The target is a Roadblock/LAMTOR2 domain-containing protein from Myxococcota.

Target sequence: MNLKVVNQLLAEVEDGLMGGLAASDVFSKSSGMSVAGIRSSPKACALFNILCERIMETIKKSGLPVPDYLNETMLRLGDEGVVMIVVVDLTDKYRWGMAVDCSKAQLGILVSVVLPDIKPRLREALR

Starting minibinder sequence: SPSIAMRVYESGKIPDLEDLTSEYTKSFTEEFGIEDPEEIAAARAQAREVAAAVILILFGKDVSN

This is the structural model for those sequences.
Amino acid sequence: MNLKVVNQLLAEVEDGLMGGLAASDVFSKSSGMSVAGIRSSPKACALFNILCERIMETIKKSGLPVPDYLNETMLRLGDEGVVMIVVVDLTDKYRWGMAVDCSKAQLGILVSVVLPDIKPRLREALR
Amino acid sequence: SPSIAMRVYESGKIPDLEDLTSEYTKSFTEEFGIEDPEEIAAARAQAREVAAAVILILFGKDVSN
């Protein structure tokens, strides 16, 4: 694990979202405790862990023939989806969560540029 | 294996805040081999916030100060 590189990558995300990153954390799946963050939010990390696990529990109970893990979760909140929460399954031990102000950041840039660029680099730095 | 929060959820019992905080602290400090007292104290402060949030989210009980 290289936390210096993890922090540099989070700073690149902030730059890529042009002021629209309200908060972000890389956090433990087992505990929900953050190992690195920008405007770190322990409450958000706890919420994201519980949310992701209960979503997957519900999907598994449905019996639908779908993969057995949650790769990415994207929630649009508020009027016109002004806030977006993104939670990414990075490794077997870590998730990556963020809150995005969509009045400043563009969803297309986040989904098509920032996430594909940063995810594999975060995974390598957490190895 | 399920997260600490999911184990608490499945138990159906509201844990004591200090006990849950200690469990989160131990889990984090053991994972990262943290032995420095100042780093342990910082980990415990975060662990307390996480534990309070877990109790609030799962049981609707506000134990934060």

Every structure and binding outcome here is a computed prediction, and none has been measured in an experiment.

## Round 1: A53D

The binder's Ala53, in helix 3, rests against the target's Lys43. Does A53D strengthen binding?

Prediction: No, computed binding gets far weaker, and the starting design remains the current lead. No reliable bound structure emerges. Aspartate could pair with lysine in principle, but this spot probably lacks the room or water exposure that a charged group needs.

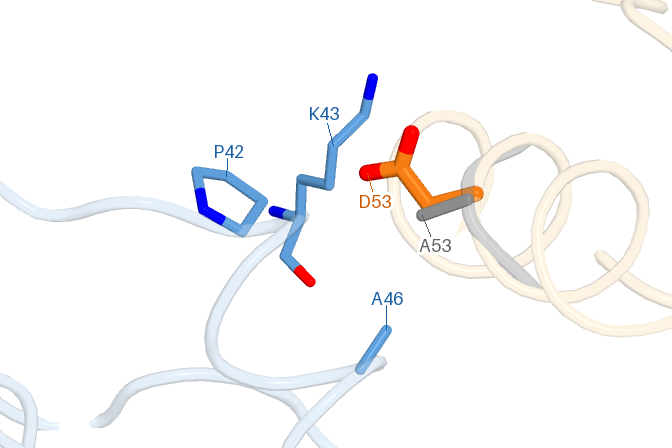
A53D beside target Pro42, Lys43 and Ala46, with the old side chain gray, the new one orange and target residues blue. In every panel, a dashed line is a polar contact in that particular model; the text counts only contacts that most of the models share.

## Round 2: I57L

Further along helix 3, Ile57 touches the target's Leu47 and Ile50. How does binding shift, if at all, with I57L?

Prediction: Modelled binding shifts downward, so isoleucine stays. Leucine reaches the same partners and is similarly hydrophobic, which suggests that side-chain shape matters here.

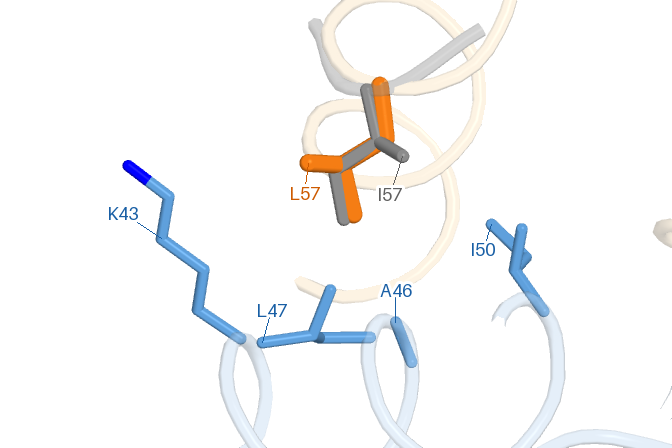
I57L among target Lys43, Ala46, Leu47 and Ile50.

## Round 3: K61D

Lys61 sits in a binder loop without lasting target contact. Is K61D a gain, a loss or a wash?

Prediction: A loss in expected affinity, and lysine is retained. Aspartate makes no lasting contact either, so the contacts don't explain the cost of this charge reversal.

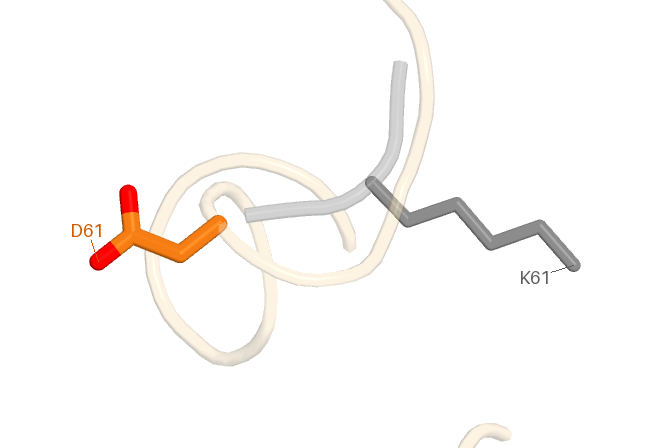
K61D, with the old binder overlaid on the new pose and no target residue close enough to draw.

## Round 4: S3N+S27D

The binder's Ser3, in the opening loop, touches target Ser30 and hydrogen-bonds to target Glu53. Ser27, in helix 2, only grazes the target's Ser30 and Ser31. Which binds more strongly, S3N+S27D or the current lead?

Prediction: The variant is modelled as stronger and becomes the current lead. Asn3 hydrogen-bonds to the backbone of target Lys29 and leans on Glu53, while Asp27 hydrogen-bonds to target Ser30. A better polar grip on this target loop may be the reason, though neither substitution can be credited alone.

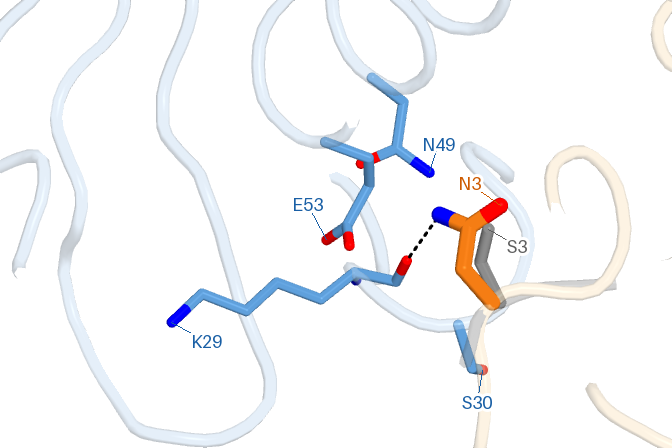
S3N with target Lys29, Ser30, Asn49 and Glu53.

## Round 5: P2Q+A47Y

Pro2, in the binder's opening loop, brushes target Ser30, and Ala47 in helix 3 sits against target Met33. Does binding drop with P2Q+A47Y?

Prediction: Yes, computed binding drops sharply, and both substitutions are discarded. The variant has no dependable pose. Tyrosine may be too bulky beside Met33, but losing the rigid proline could also contribute.

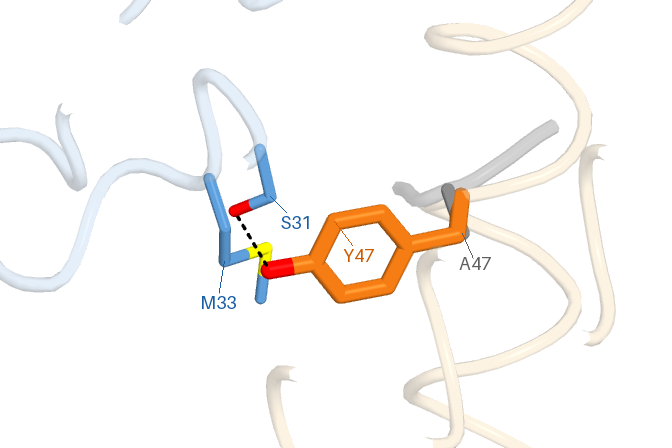
A47Y next to target Ser31 and Met33.

## Round 6: A5E

In helix 1, the binder's Ala5 meets target Ile50. Does A5E tighten binding?

Prediction: No, binding is expected to weaken, so alanine stays. Glu5 finds no stable partner, and packing is lost between binder Asn3 and target Glu53, and between binder Gln46 and target Ser34. A carboxylate likely suits the hydrophobic Ile50 surface poorly.

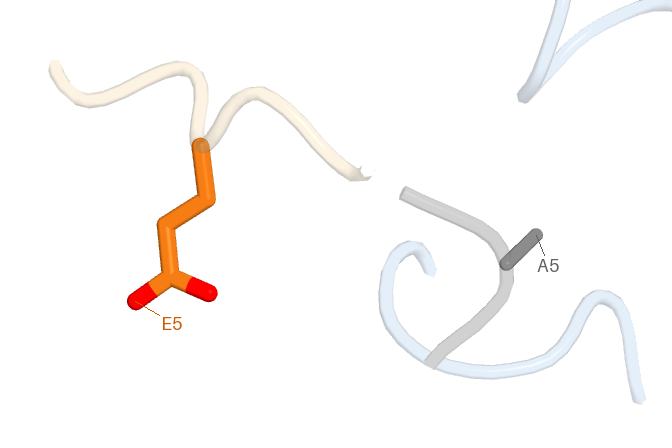
A5E, with the old binder superimposed on the new pose and no target residue within drawing range.

## Round 7: M6E+I57V

Met6, in binder helix 1, lies against the target's Glu53 and Arg54. Binder Ile57 now touches target Ala46 as well as Leu47 and Ile50. Which way, if any, does M6E+I57V move binding?

Prediction: Modelled binding falls steeply, and the current lead stands. Glu6 forms a salt bridge with Arg54 but sits near the negative Glu53, and Val57 no longer reaches Ala46. Binder Val54 replaces Leu58 against target Ile50, binder Tyr9 loses its hydrogen bond to Arg54, and binder Glu10 is no longer close to target Glu57. Thinner hydrophobic packing is a plausible cause, but this round cannot separate the substitutions.

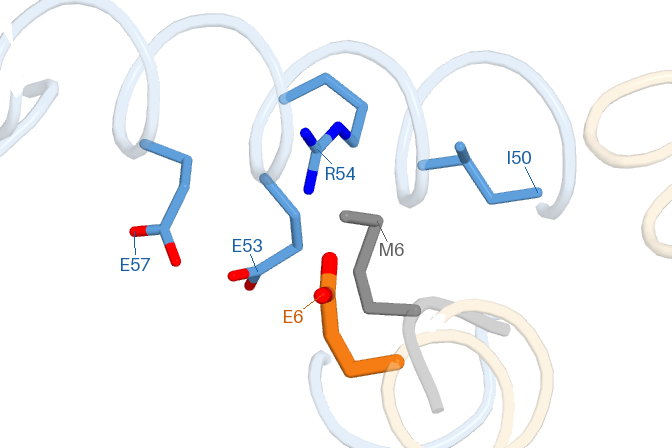
M6E with target Ile50, Glu53, Arg54 and Glu57.

## Round 8: A47M

The binder's Ala47 offers target Met33 just a methyl group. Quick check on A47M: gain, loss or wash?

Prediction: A large loss in computed binding, with no trustworthy complex, so alanine is kept. Both variants that enlarge position 47 fare badly, suggesting that helix 3 lies too close to the target here for a big side chain.

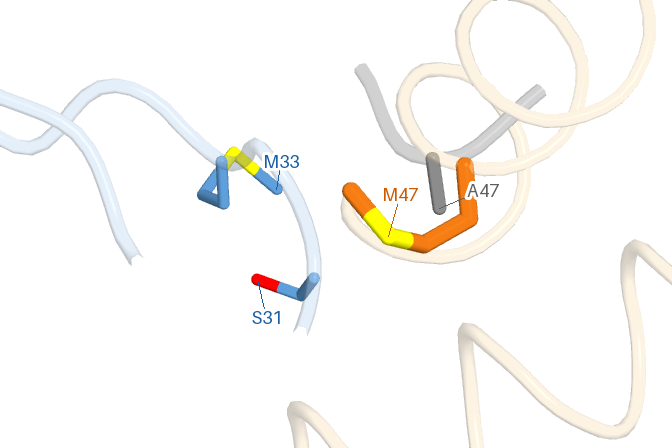
A47M beside target Ser31 and Met33.

## Round 9: A52S

Ala52 belongs to binder helix 3 but has no consistent target contact. How does A52S rank against the current lead?

Prediction: The two look equivalent in modelled binding, and the substitution is not adopted. Serine also stays clear of the target, which probably explains why its hydroxyl matters so little.

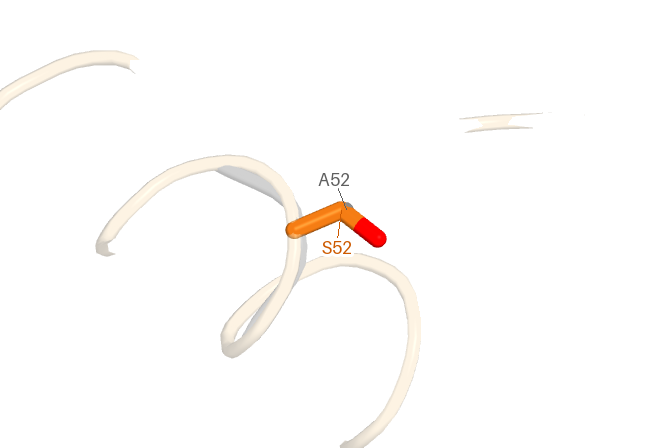
A52S, with no target residue near enough to show.

## Round 10: M6E

Binder Met6 still rests on the target's Glu53 and Arg54. Does binding drop with M6E alone?

Prediction: No, expected binding holds about steady, and methionine stays. Glu6 touches Glu53 and forms a salt bridge with Arg54. That attraction may be offset by repulsion from target Glu53 and Glu57 and by the loss of binder Tyr9's hydrogen bond to Arg54. The steep fall in round 7 therefore seems to require I57V, alone or in combination.

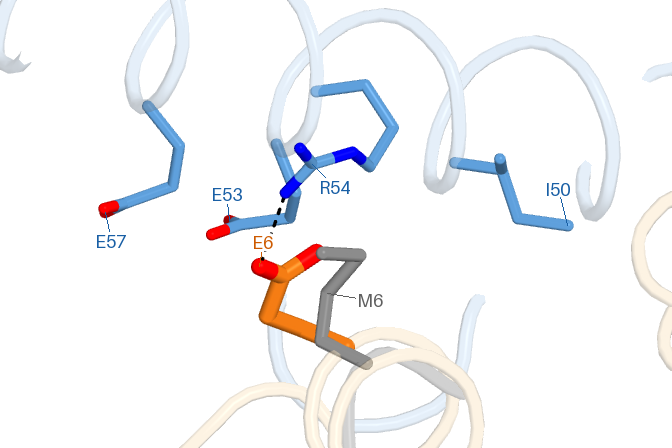
M6E facing target Ile50, Glu53, Arg54 and Glu57.

## Round 11: E49F

Glu49, in binder helix 3, leans on target Pro42. Does E49F strengthen binding?

Prediction: No, computed binding is much weaker, and glutamate remains. Aromatic rings often stack well on proline, yet this variant has no convincing bound arrangement. The ring may not fit, though there are no reliable contacts to confirm that.

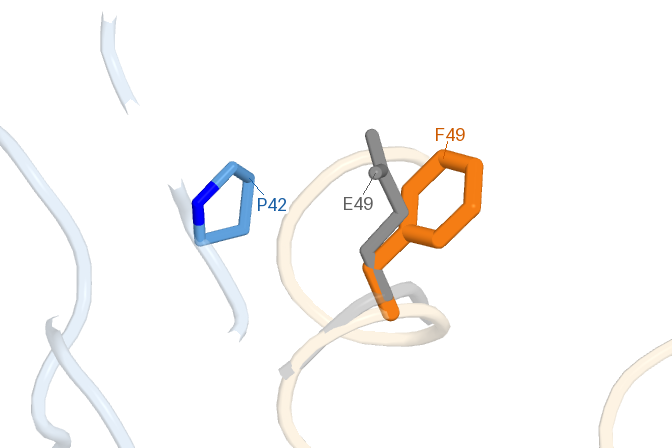
E49F next to target Pro42.

## Round 12: Y24H

In helix 2, the binder's Tyr24 lies against target Ser31. How does binding respond, if at all, to Y24H?

Prediction: Modelled binding shifts upward, making this the current lead. His24 keeps the contact and adds a hydrogen bond to the backbone of Ser31. The smaller ring seems to place a polar nitrogen where the target loop can use it.

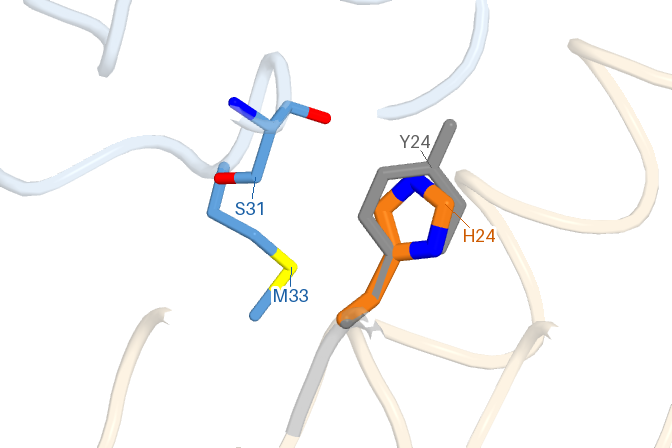
Y24H with target Ser31 and Met33.

## Round 13: Q46W

Gln46, in binder helix 3, touches the target's Met33 and Ser34 and hydrogen-bonds to the Ser34 backbone. Is Q46W a gain, a loss or a wash?

Prediction: A loss in expected affinity, so glutamine is kept. Trp46 spreads across target Met33, Ser34, Ser41, Pro42 and Cys45 but gives up the hydrogen bond. Broader contact apparently cannot make up for a well-placed amide.

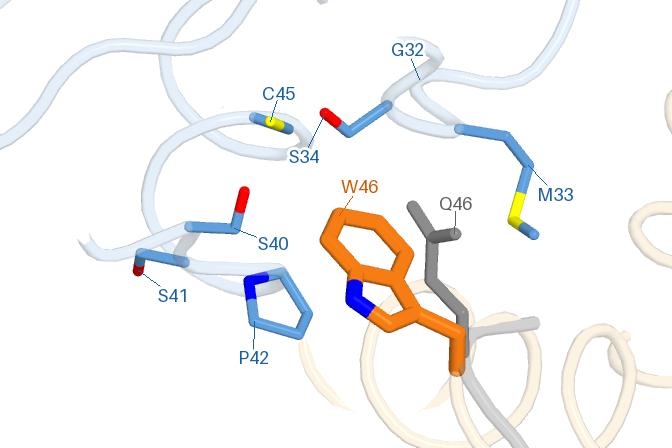
Q46W amid target residues including Met33, Ser34, Ser41, Pro42 and Cys45.

## Round 14: I4V+E31D

Ile4, in binder helix 1, shares a backbone-to-backbone hydrogen bond with target Ser30 and touches Ser31. Glu31, in binder helix 2, hydrogen-bonds to target Tyr94. Which binds more strongly, I4V+E31D or the current lead?

Prediction: The current lead is modelled as far stronger and keeps its place. Val4 preserves the backbone bond but loses Ser31, while Asp31 loses Tyr94 and only skims target Lys93. Both side chains are shorter, so lost reach at either or both may be responsible.

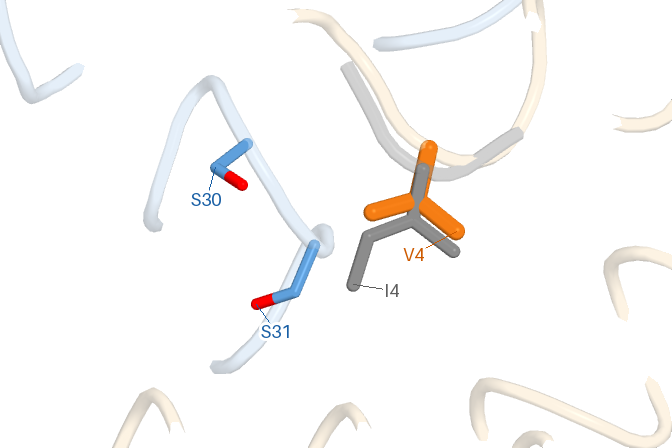
I4V beside target Ser30 and Ser31.

## Round 15: F32Q

Phe32, in binder helix 2, nestles against the target's Met1, Val35 and Tyr94. Does binding drop with F32Q?

Prediction: No, computed binding climbs, and the variant becomes the current lead. Gln32 trades that packing for a hydrogen bond to Tyr94. Binder Glu31 switches its hydrogen bond from Tyr94 to target Ser28, and binder Phe28 gains contact with target Ser34. Removing the rigid ring may let helix 2 settle more comfortably.

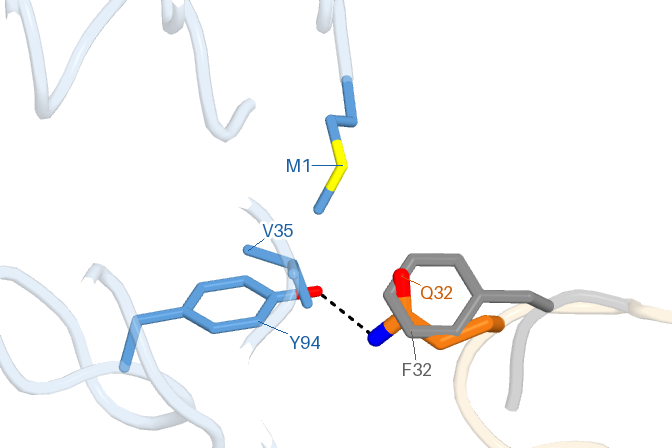
F32Q with target Met1, Val35 and Tyr94.

## Round 16: Q32M

The binder's Gln32 now hydrogen-bonds to target Tyr94. Does Q32M strengthen binding?

Prediction: No, expected binding stays about the same, and glutamine is retained. Met32 exchanges the hydrogen bond for packing against target Met1 and Val35. Since methionine does about as well, the advantage over phenylalanine probably comes from a slimmer, flexible side chain more than from that particular bond.

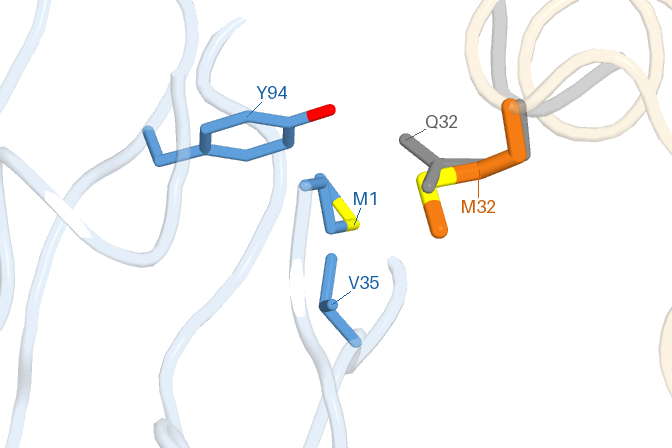
Q32M near target Met1, Val35 and Tyr94.

## What this target wants

The best design carries S3N+Y24H+S27D+F32Q. It is predicted to bind far better than the starting design, and its interface is modelled with confidence.

Final sequence: SPNIAMRVYESGKIPDLEDLTSEHTKDFTEEQGIEDPEEIAAARAQAREVAAAVILILFGKDVSN

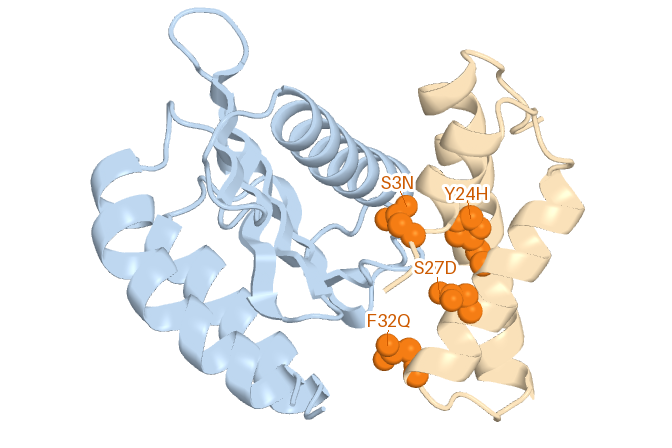
The final complex, with the target pale blue, the binder pale orange and side chains that differ from the start as orange spheres.

Along the target's Ser28 to Ser34 stretch, the predictions favor polar partners, several of which bond to its backbone. The binder supplies Asn3, His24, Asp27, Glu31 and Gln46, plus the backbone of Ile4. Nearby, binder Phe28 covers target Met33 to Val35, and position 32 does best with a flexible residue such as glutamine or methionine.

They also favor close nonpolar packing: small alanines at binder positions 5, 47 and 53, facing target Ile50, Met33 and Lys43 respectively, and isoleucine at 57 against target Ala46, Leu47 and Ile50. Binder position 6, opposite mixed charges, accepts methionine or glutamate.

The binder changes they disfavor are negative charge at 5, 53 or 61, extra bulk at 47, large aromatic rings at 46 or 49, leucine at 57, and shortening Ile4 and Glu31 together.